# Varying a minibinder against a potassium channel RCK domain

The target was the RCK N-terminal domain of human calcium-activated potassium channel subunit alpha-1.

Target sequence: SGHVVVCIFGDVSSALIGLRNLVMPLRASNFHYHELKHIVFVGSIEYLKREWETLHNFPKVSILPGTPLSRADLRAVNINLCDMCVILSANQNNIDDTSLQDKECILASLNIKSMQFDDSIGVLQANSQGFTPPGMDRSSPDNSP

Starting binder: GPPRRWNVTLPDGRRYSLDAETARAAIAALRDVSRVVIPRRDGEVIDIRLNAEEKREFMRQLQ

A model of the two together, with the target as the first chain:
């Protein structure tokens, strides 16, 4: 519906990114100059609770406790209808090798890409735990890569 | 009209061609993180990973 989804990988021990710093720039580059876009942050509740102390001050900002690796959580934020998706890790502020965190970001991007391609056909196809052929122009339970 | 693409070429030869919305999101995120991944609806996945010096050059080129 024209909203922005921000996927965050982080846990109770992660240093805060400072997500409040993303809100205005994502809205300043919005595609509807006369309306504020809704921004939904998806990530662990333990991380997002700490960011929420400043995020709750903005209108049209919400969080979904969960993981960007879960298709159900991505469906709950209507990932297939968003204008933009941004994937970040709170553990990538160090430029040293973070290959585990790289894998999570890559997996989330592939998950989202497959869900966005399924919009047109998903009504009749039930998911058996793996990826299935592209879905329909409605929400689908699951898709193949 | 002015161009809608923002182009960055890093000293090591990496090149990015970004639309305005992706460029703004990348600029915002890269102030605080060293990697941002933006999957686009056309199937393109923009994956930007920069050390501190590369961030400064990236931002300079997008001014």
């Amino acid at each position: 519906s024209g909203h922005v989804v921000v996927c965050i990988f982080g846990d109770v021990s992660s240093a805060l990114i400072g997500l409040r710093n993303l809100v205005m720039p994502l809205r300043a580059s919005n595609f509807h100059y006369h309306e504020l876009k809704h921004i939904v942050f998806v990530g662990s509740i333990e991380y997002l609770k700490r960011e929420w102390e400043t995020l709750h001050n903005f209108p049209k900002v919400s969080i979904l406790p969960g993981t960007p690796l879960s298709r159900a959580d991505l469906r709950a934020v209507n990932i297939n209808l968003c204008d933009m998706c941004v994937i970040l890790s709170a553990n990538q502020n160090n430029i040293d090798d973070t290959s585990l965190q790289d894998k999570e970001c890559i997996l989330a991007s592939l998950n989202i890409k497959s869900m966005q391609f399924d919009d047109s056909i998903g009504v009749l196809q039930a998911n058996s735990q793996g990826f299935t052929p592209p879905g329909m122009d409605r929400s689908s339970p699951d898709n193949s890569p | 009209g002015p161009p809608r693409r923002w182009n960055v070429t890093l000293p090591d030869g990496r090149r990015y061609s970004l639309d305005a919305e992706t460029a703004r999101a990348a600029i915002a995120a890269l102030r605080d993180v060293s990697r941002v991944v933006i999957p686009r609806r056309d199937g393109e996945v923009i994956d930007i990973r920069l050390n501190a010096e590369e961030k400064r050059e990236f931002m300079r080129q997008l001014q």

All structures were computer models, and all effects on binding were predicted from them rather than measured.

## The first helix, the third strand and nearby loops

The first variant made the binder mutations A25→V + S34→N. A25, in the first helix, had rested against target M84, while the loop residue S34 had only grazed target Q92, N93 and N94. The pair was predicted to improve binding, and this variant became the incumbent, the design on which further mutations were made.

V25 reached target L22 and V86 as well as M84, whereas N34 just brushed Q92. Fuller hydrophobic packing by valine is a plausible reason, though neither mutation was tested alone.

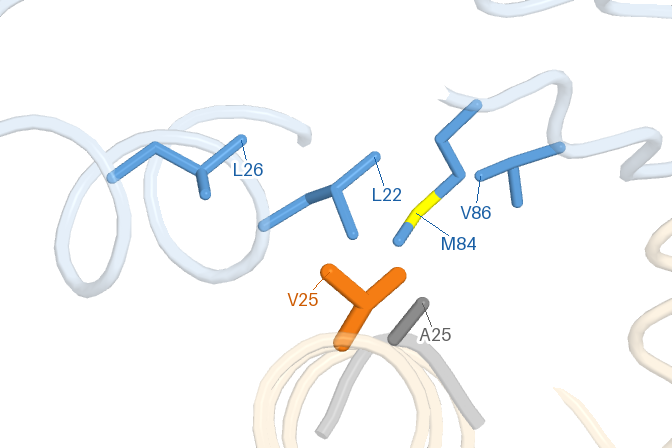
A25→V, with the old side chain in gray, the new one in orange, and target L22, L26, M84 and V86 in blue. The close-ups each come from a single predicted structure, whose polar contacts are dashed; the text counts only contacts that most of the models share.

I38→E changed a residue in the binder's third strand that had lain against target V86. It was predicted to impair binding severely and was discarded. No reliable bound arrangement emerged, probably because a carboxylate is costly to strip of water and press against a nonpolar surface.

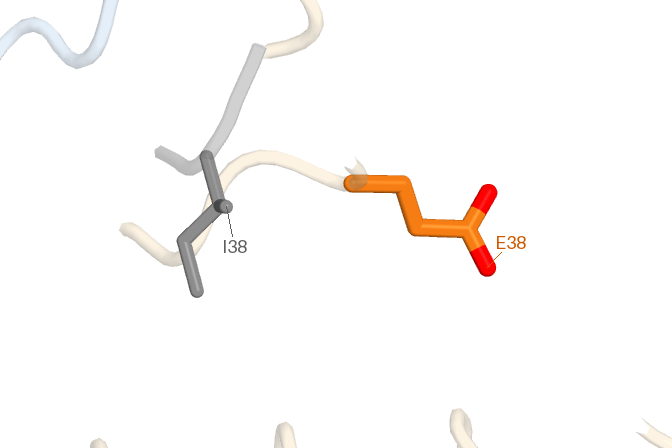
I38→E, with the old binder laid onto the new pose and no target residue near enough to draw.

R41→E reversed a charge in the loop after that strand, where arginine had hydrogen-bonded to the backbone of target L81 and C82 and formed a salt bridge with D83. Predicted binding was essentially unchanged, so R41 stayed. E41 only skimmed target Q116, but hydrogen bonds appeared elsewhere, to target P25, Q92 and D102, and may have offset the loss.

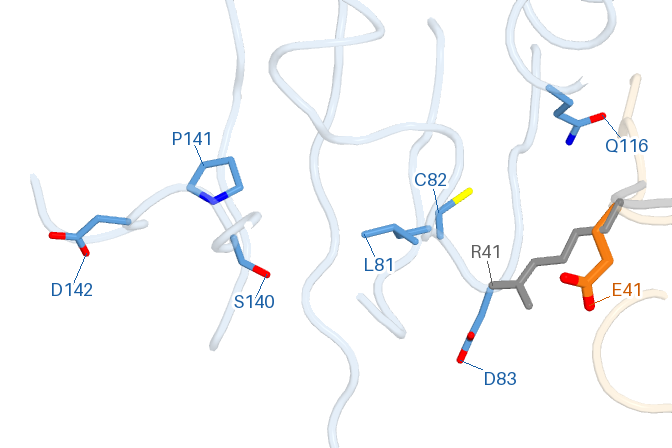
R41→E beside target L81, C82, D83 and Q116.

Back in the helix, V25→L lengthened the side chain that had nestled among target L22, M84 and V86. This was predicted to impair binding greatly, and valine was retained. The binder could no longer be placed with confidence, which suggests that the site lacked room for leucine, however suitable its hydrophobic character.

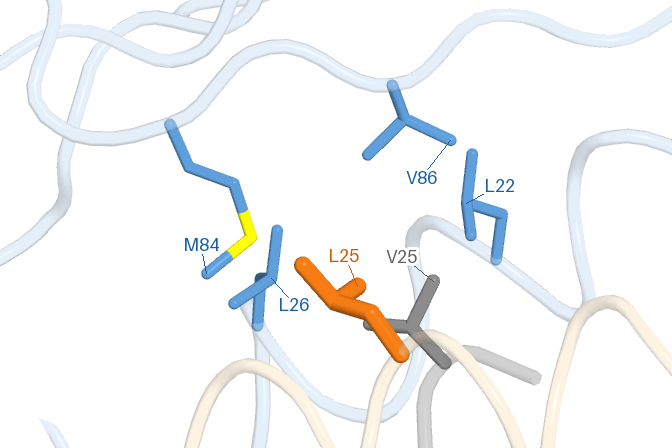
V25→L among target L22, L26, M84 and V86.

R35→F replaced a third-strand arginine that had leaned on target D102 and formed a salt bridge with it. The mutation was predicted to impair binding and was dropped. F35 lay against target D102 and C105, while binder I38 lost its contact with target V86. In this design, the ring's packing apparently did not repay the loss of that contact and the charge pair.

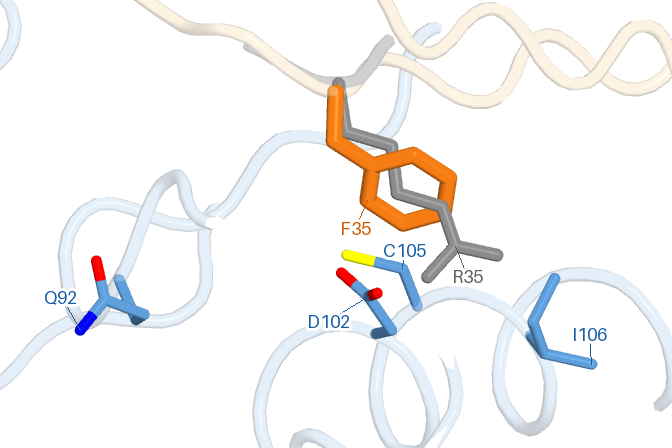
R35→F near target Q92, D102, C105 and I106.

Next door, N34→L altered a loop residue that had hardly reached target Q92. It was predicted to impair binding sharply, so N34 remained. There was no trustworthy model of the complex, and the sparse earlier contact does not explain the result. Perhaps the loop needed a small polar residue suited to turns, such as serine or asparagine.

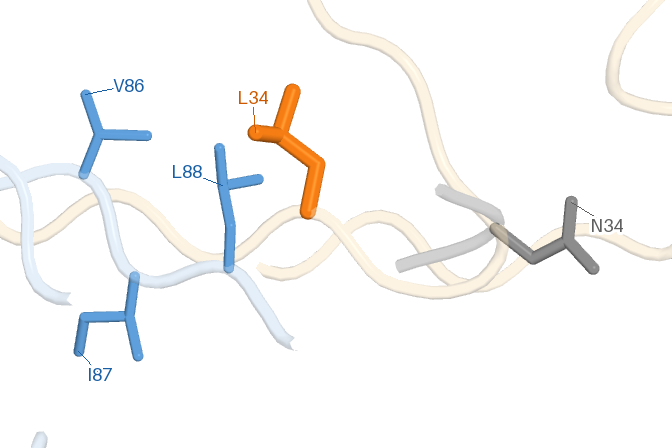
N34→L with target V86, I87 and L88, the old binder laid onto the new pose.

## The helix end and the strand pairing

D32→G removed the side chain at the end of the binder's first helix, where aspartate had touched target I17 and hydrogen-bonded to N21. This variant was predicted to improve binding and became the incumbent. G32 itself scarcely met I17, but binder A29 and V33 now settled against target L88. Glycine permits backbone angles that other residues resist, which may have let its neighbors fit better.

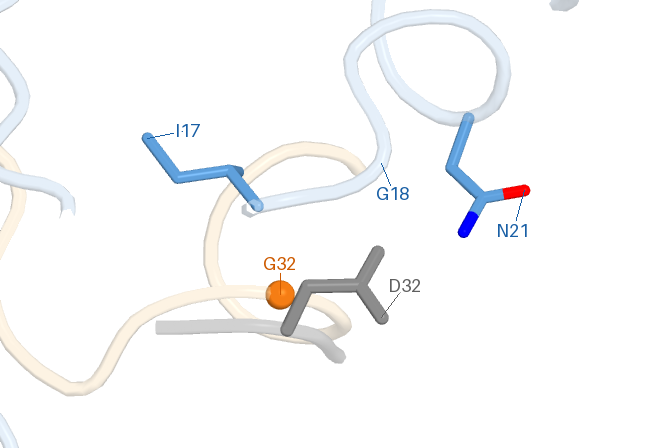
D32→G beside target I17, G18 and N21.

R35→N + P39→I changed two positions in the third strand. R35 had held target D102 through a salt bridge and a hydrogen bond to its backbone, and P39 had sat against target C85, I87 and I112. Together the mutations were predicted to improve binding, and both were carried forward.

N35 made only glancing contacts. I39 packed against target S109 and I112 and formed a backbone-to-backbone hydrogen bond with C85, while binder R40 gained a bond to the backbone of target D83. Proline lacks an amide hydrogen, so replacing it plausibly extended the pairing between binder and target strands, although the two mutations' shares cannot be separated.

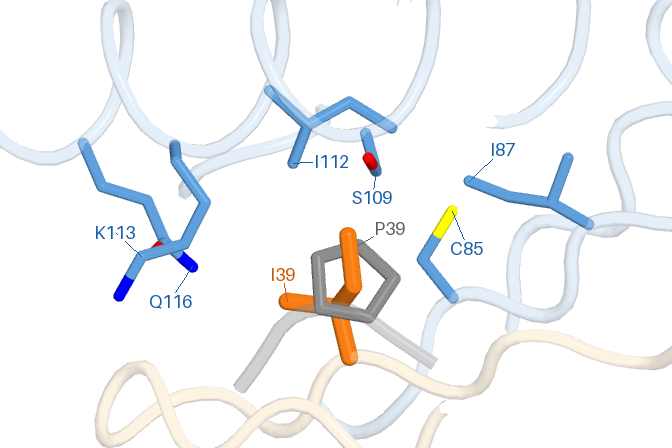
P39→I with target C85, I87, S109 and I112.

V33→R + V36→Y replaced binder valines that had contacted target I17 and L88, respectively. Predicted binding stayed about level, and neither mutation was kept. The binder shifted, with Y36 against target D102 and C105 and R33 just reaching N93. Its helix gained hydrogen bonds to target S29, but its V37 lost the backbone pairing with target I87, so one set of contacts seems to have been traded for another.

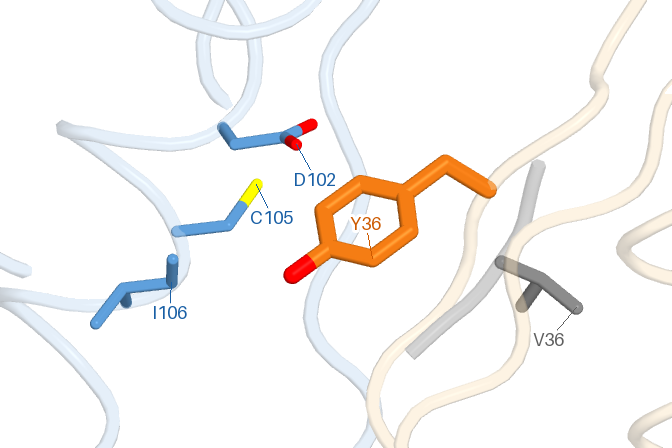
V36→Y with target D102, C105 and I106, the old binder laid onto the new pose.

V37→F enlarged a strand residue that had both packed against target I87 and paired with its backbone. The predicted effect was negligible, and the incumbent stood. F37 preserved these interactions and also reached target S109. The backbone bond, available to either residue, may have mattered more than side-chain size.

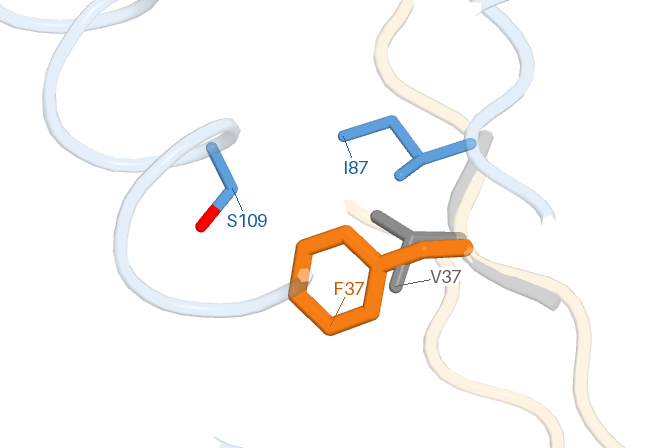
V37→F beside target I87 and S109.

## The face of the first helix

V25→T introduced a hydroxyl where the incumbent's valine had rested on target L26 and M84. It was predicted to improve binding slightly and was adopted. T25 kept the M84 contact and showed no new hydrogen bond, leaving the small gain unexplained. Threonine shares valine's compact, branched shape, which may be why it fitted where leucine had not.

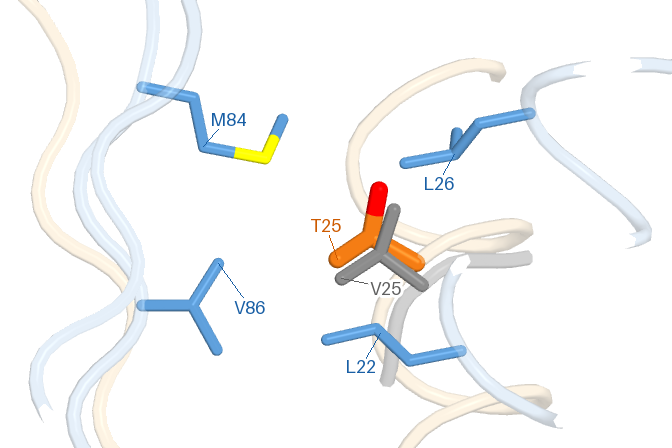
V25→T among target L22, L26, M84 and V86.

In W6→Y + A28→T, the binder's first-strand tryptophan had made no lasting target contact, while its helix alanine had touched target L22 and P25. The variant left predicted binding much the same and was set aside. Y6 also found no steady partner, and T28 met target N21 and P25, probably a roughly even exchange.

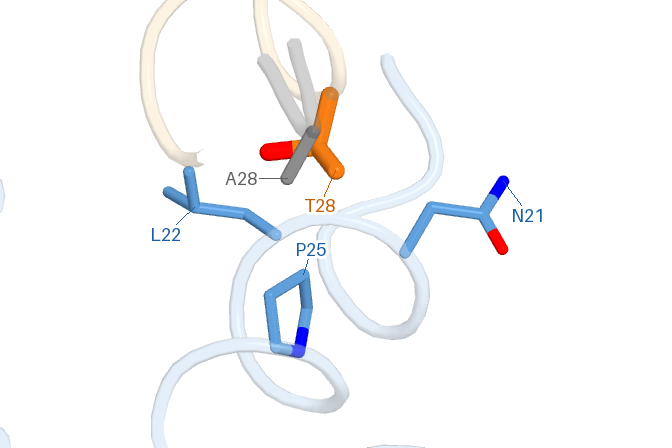
A28→T near target N21, L22 and P25.

A28→T + V33→A combined the same helix mutation with a shortening of the loop valine that had contacted target I17 and Q92. Little change in binding was predicted, and the incumbent was kept. T28 lay against target N21 and L22, while A33 only grazed L88 and N93. New packing by binder T25 and A29 may have balanced contacts lost here and elsewhere.

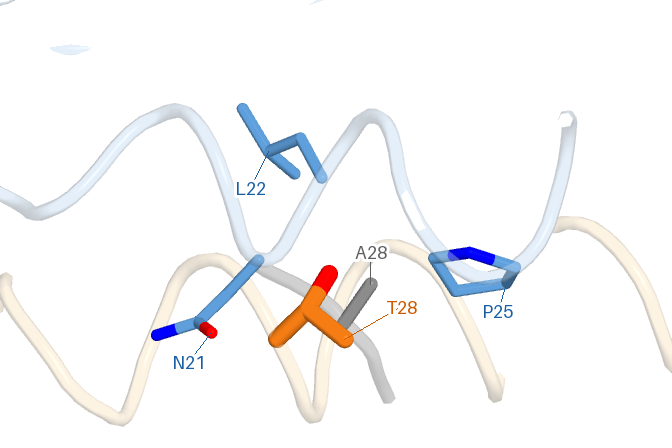
A28→T with target N21, L22 and P25.

## The two ends of the third strand

N35→A + R41→P altered both ends of the binder's pairing segment. The backbone of N35 had hydrogen-bonded to target Q92, while R41 had touched target L81 and paired with the backbone of D83. The combination was predicted to impair binding and was rejected.

A35 made only faint contacts. P41 rested on target D83 without the backbone bond, and binder R40 lost its own bond to D83. Proline's rigid ring and missing amide hydrogen could explain this, but the alanine may also have contributed.

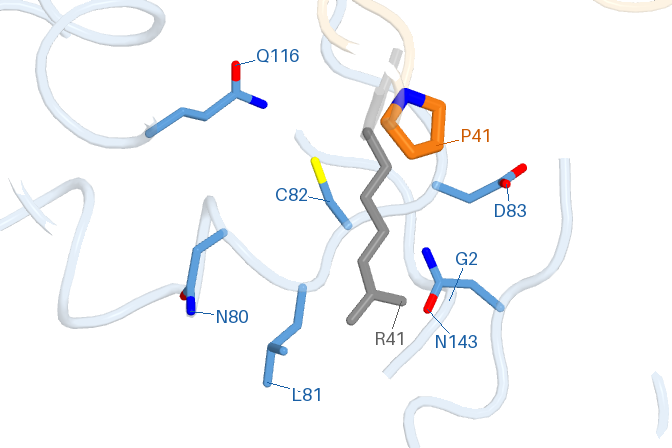
R41→P near target N80, L81, C82, D83 and Q116.

N35→F placed a ring at the position whose backbone had bonded to target Q92. Predicted binding barely moved, so asparagine stayed. F35 packed against target T98, Q101 and D102, perhaps making up for that bond. Unlike the earlier phenylalanine mutation here, this one had no salt bridge to sacrifice, which may explain the milder outcome.

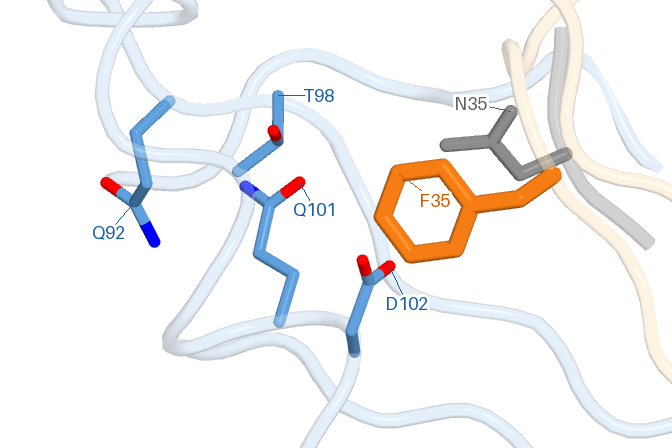
N35→F beside target Q92, T98, Q101 and D102.

## The whole interface

The best design carried A25→T + D32→G + S34→N + R35→N + P39→I. Together these were predicted to improve binding greatly over the start, and the interface was modelled with confidence.

Final binder: GPPRRWNVTLPDGRRYSLDAETARTAIAALRGVNNVVIIRRDGEVIDIRLNAEEKREFMRQLQ

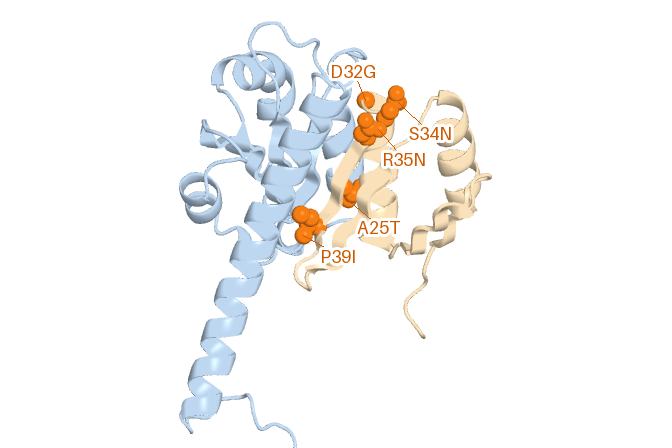
The final complex, with the target in pale blue, the binder in pale orange and side chains that differ from the start as orange spheres.

The predictions favored a binder strand whose backbone at positions 37, 39 and 41 paired with target I87, C85 and D83. Hydrophobic side chains supported it: binder V36 on target L88, I38 on target M84, and I39 on target S109 and I112. Alongside, the models preferred a compact, branched residue at binder position 25 against target M84, glycine at 32 and a small polar residue at 34. Binder E21 and R49, never varied, formed salt bridges with target K37 and D102, respectively.

Binder positions 28, 33 and 37 tolerated other side chains, position 41 accepted a reversed charge, and the response at 35 depended on context. The predictions argued most strongly against a negative charge at 38 and leucine at 25 or 34 and, more tentatively, against proline at 39 or 41, where the backbone needed to pair with the target.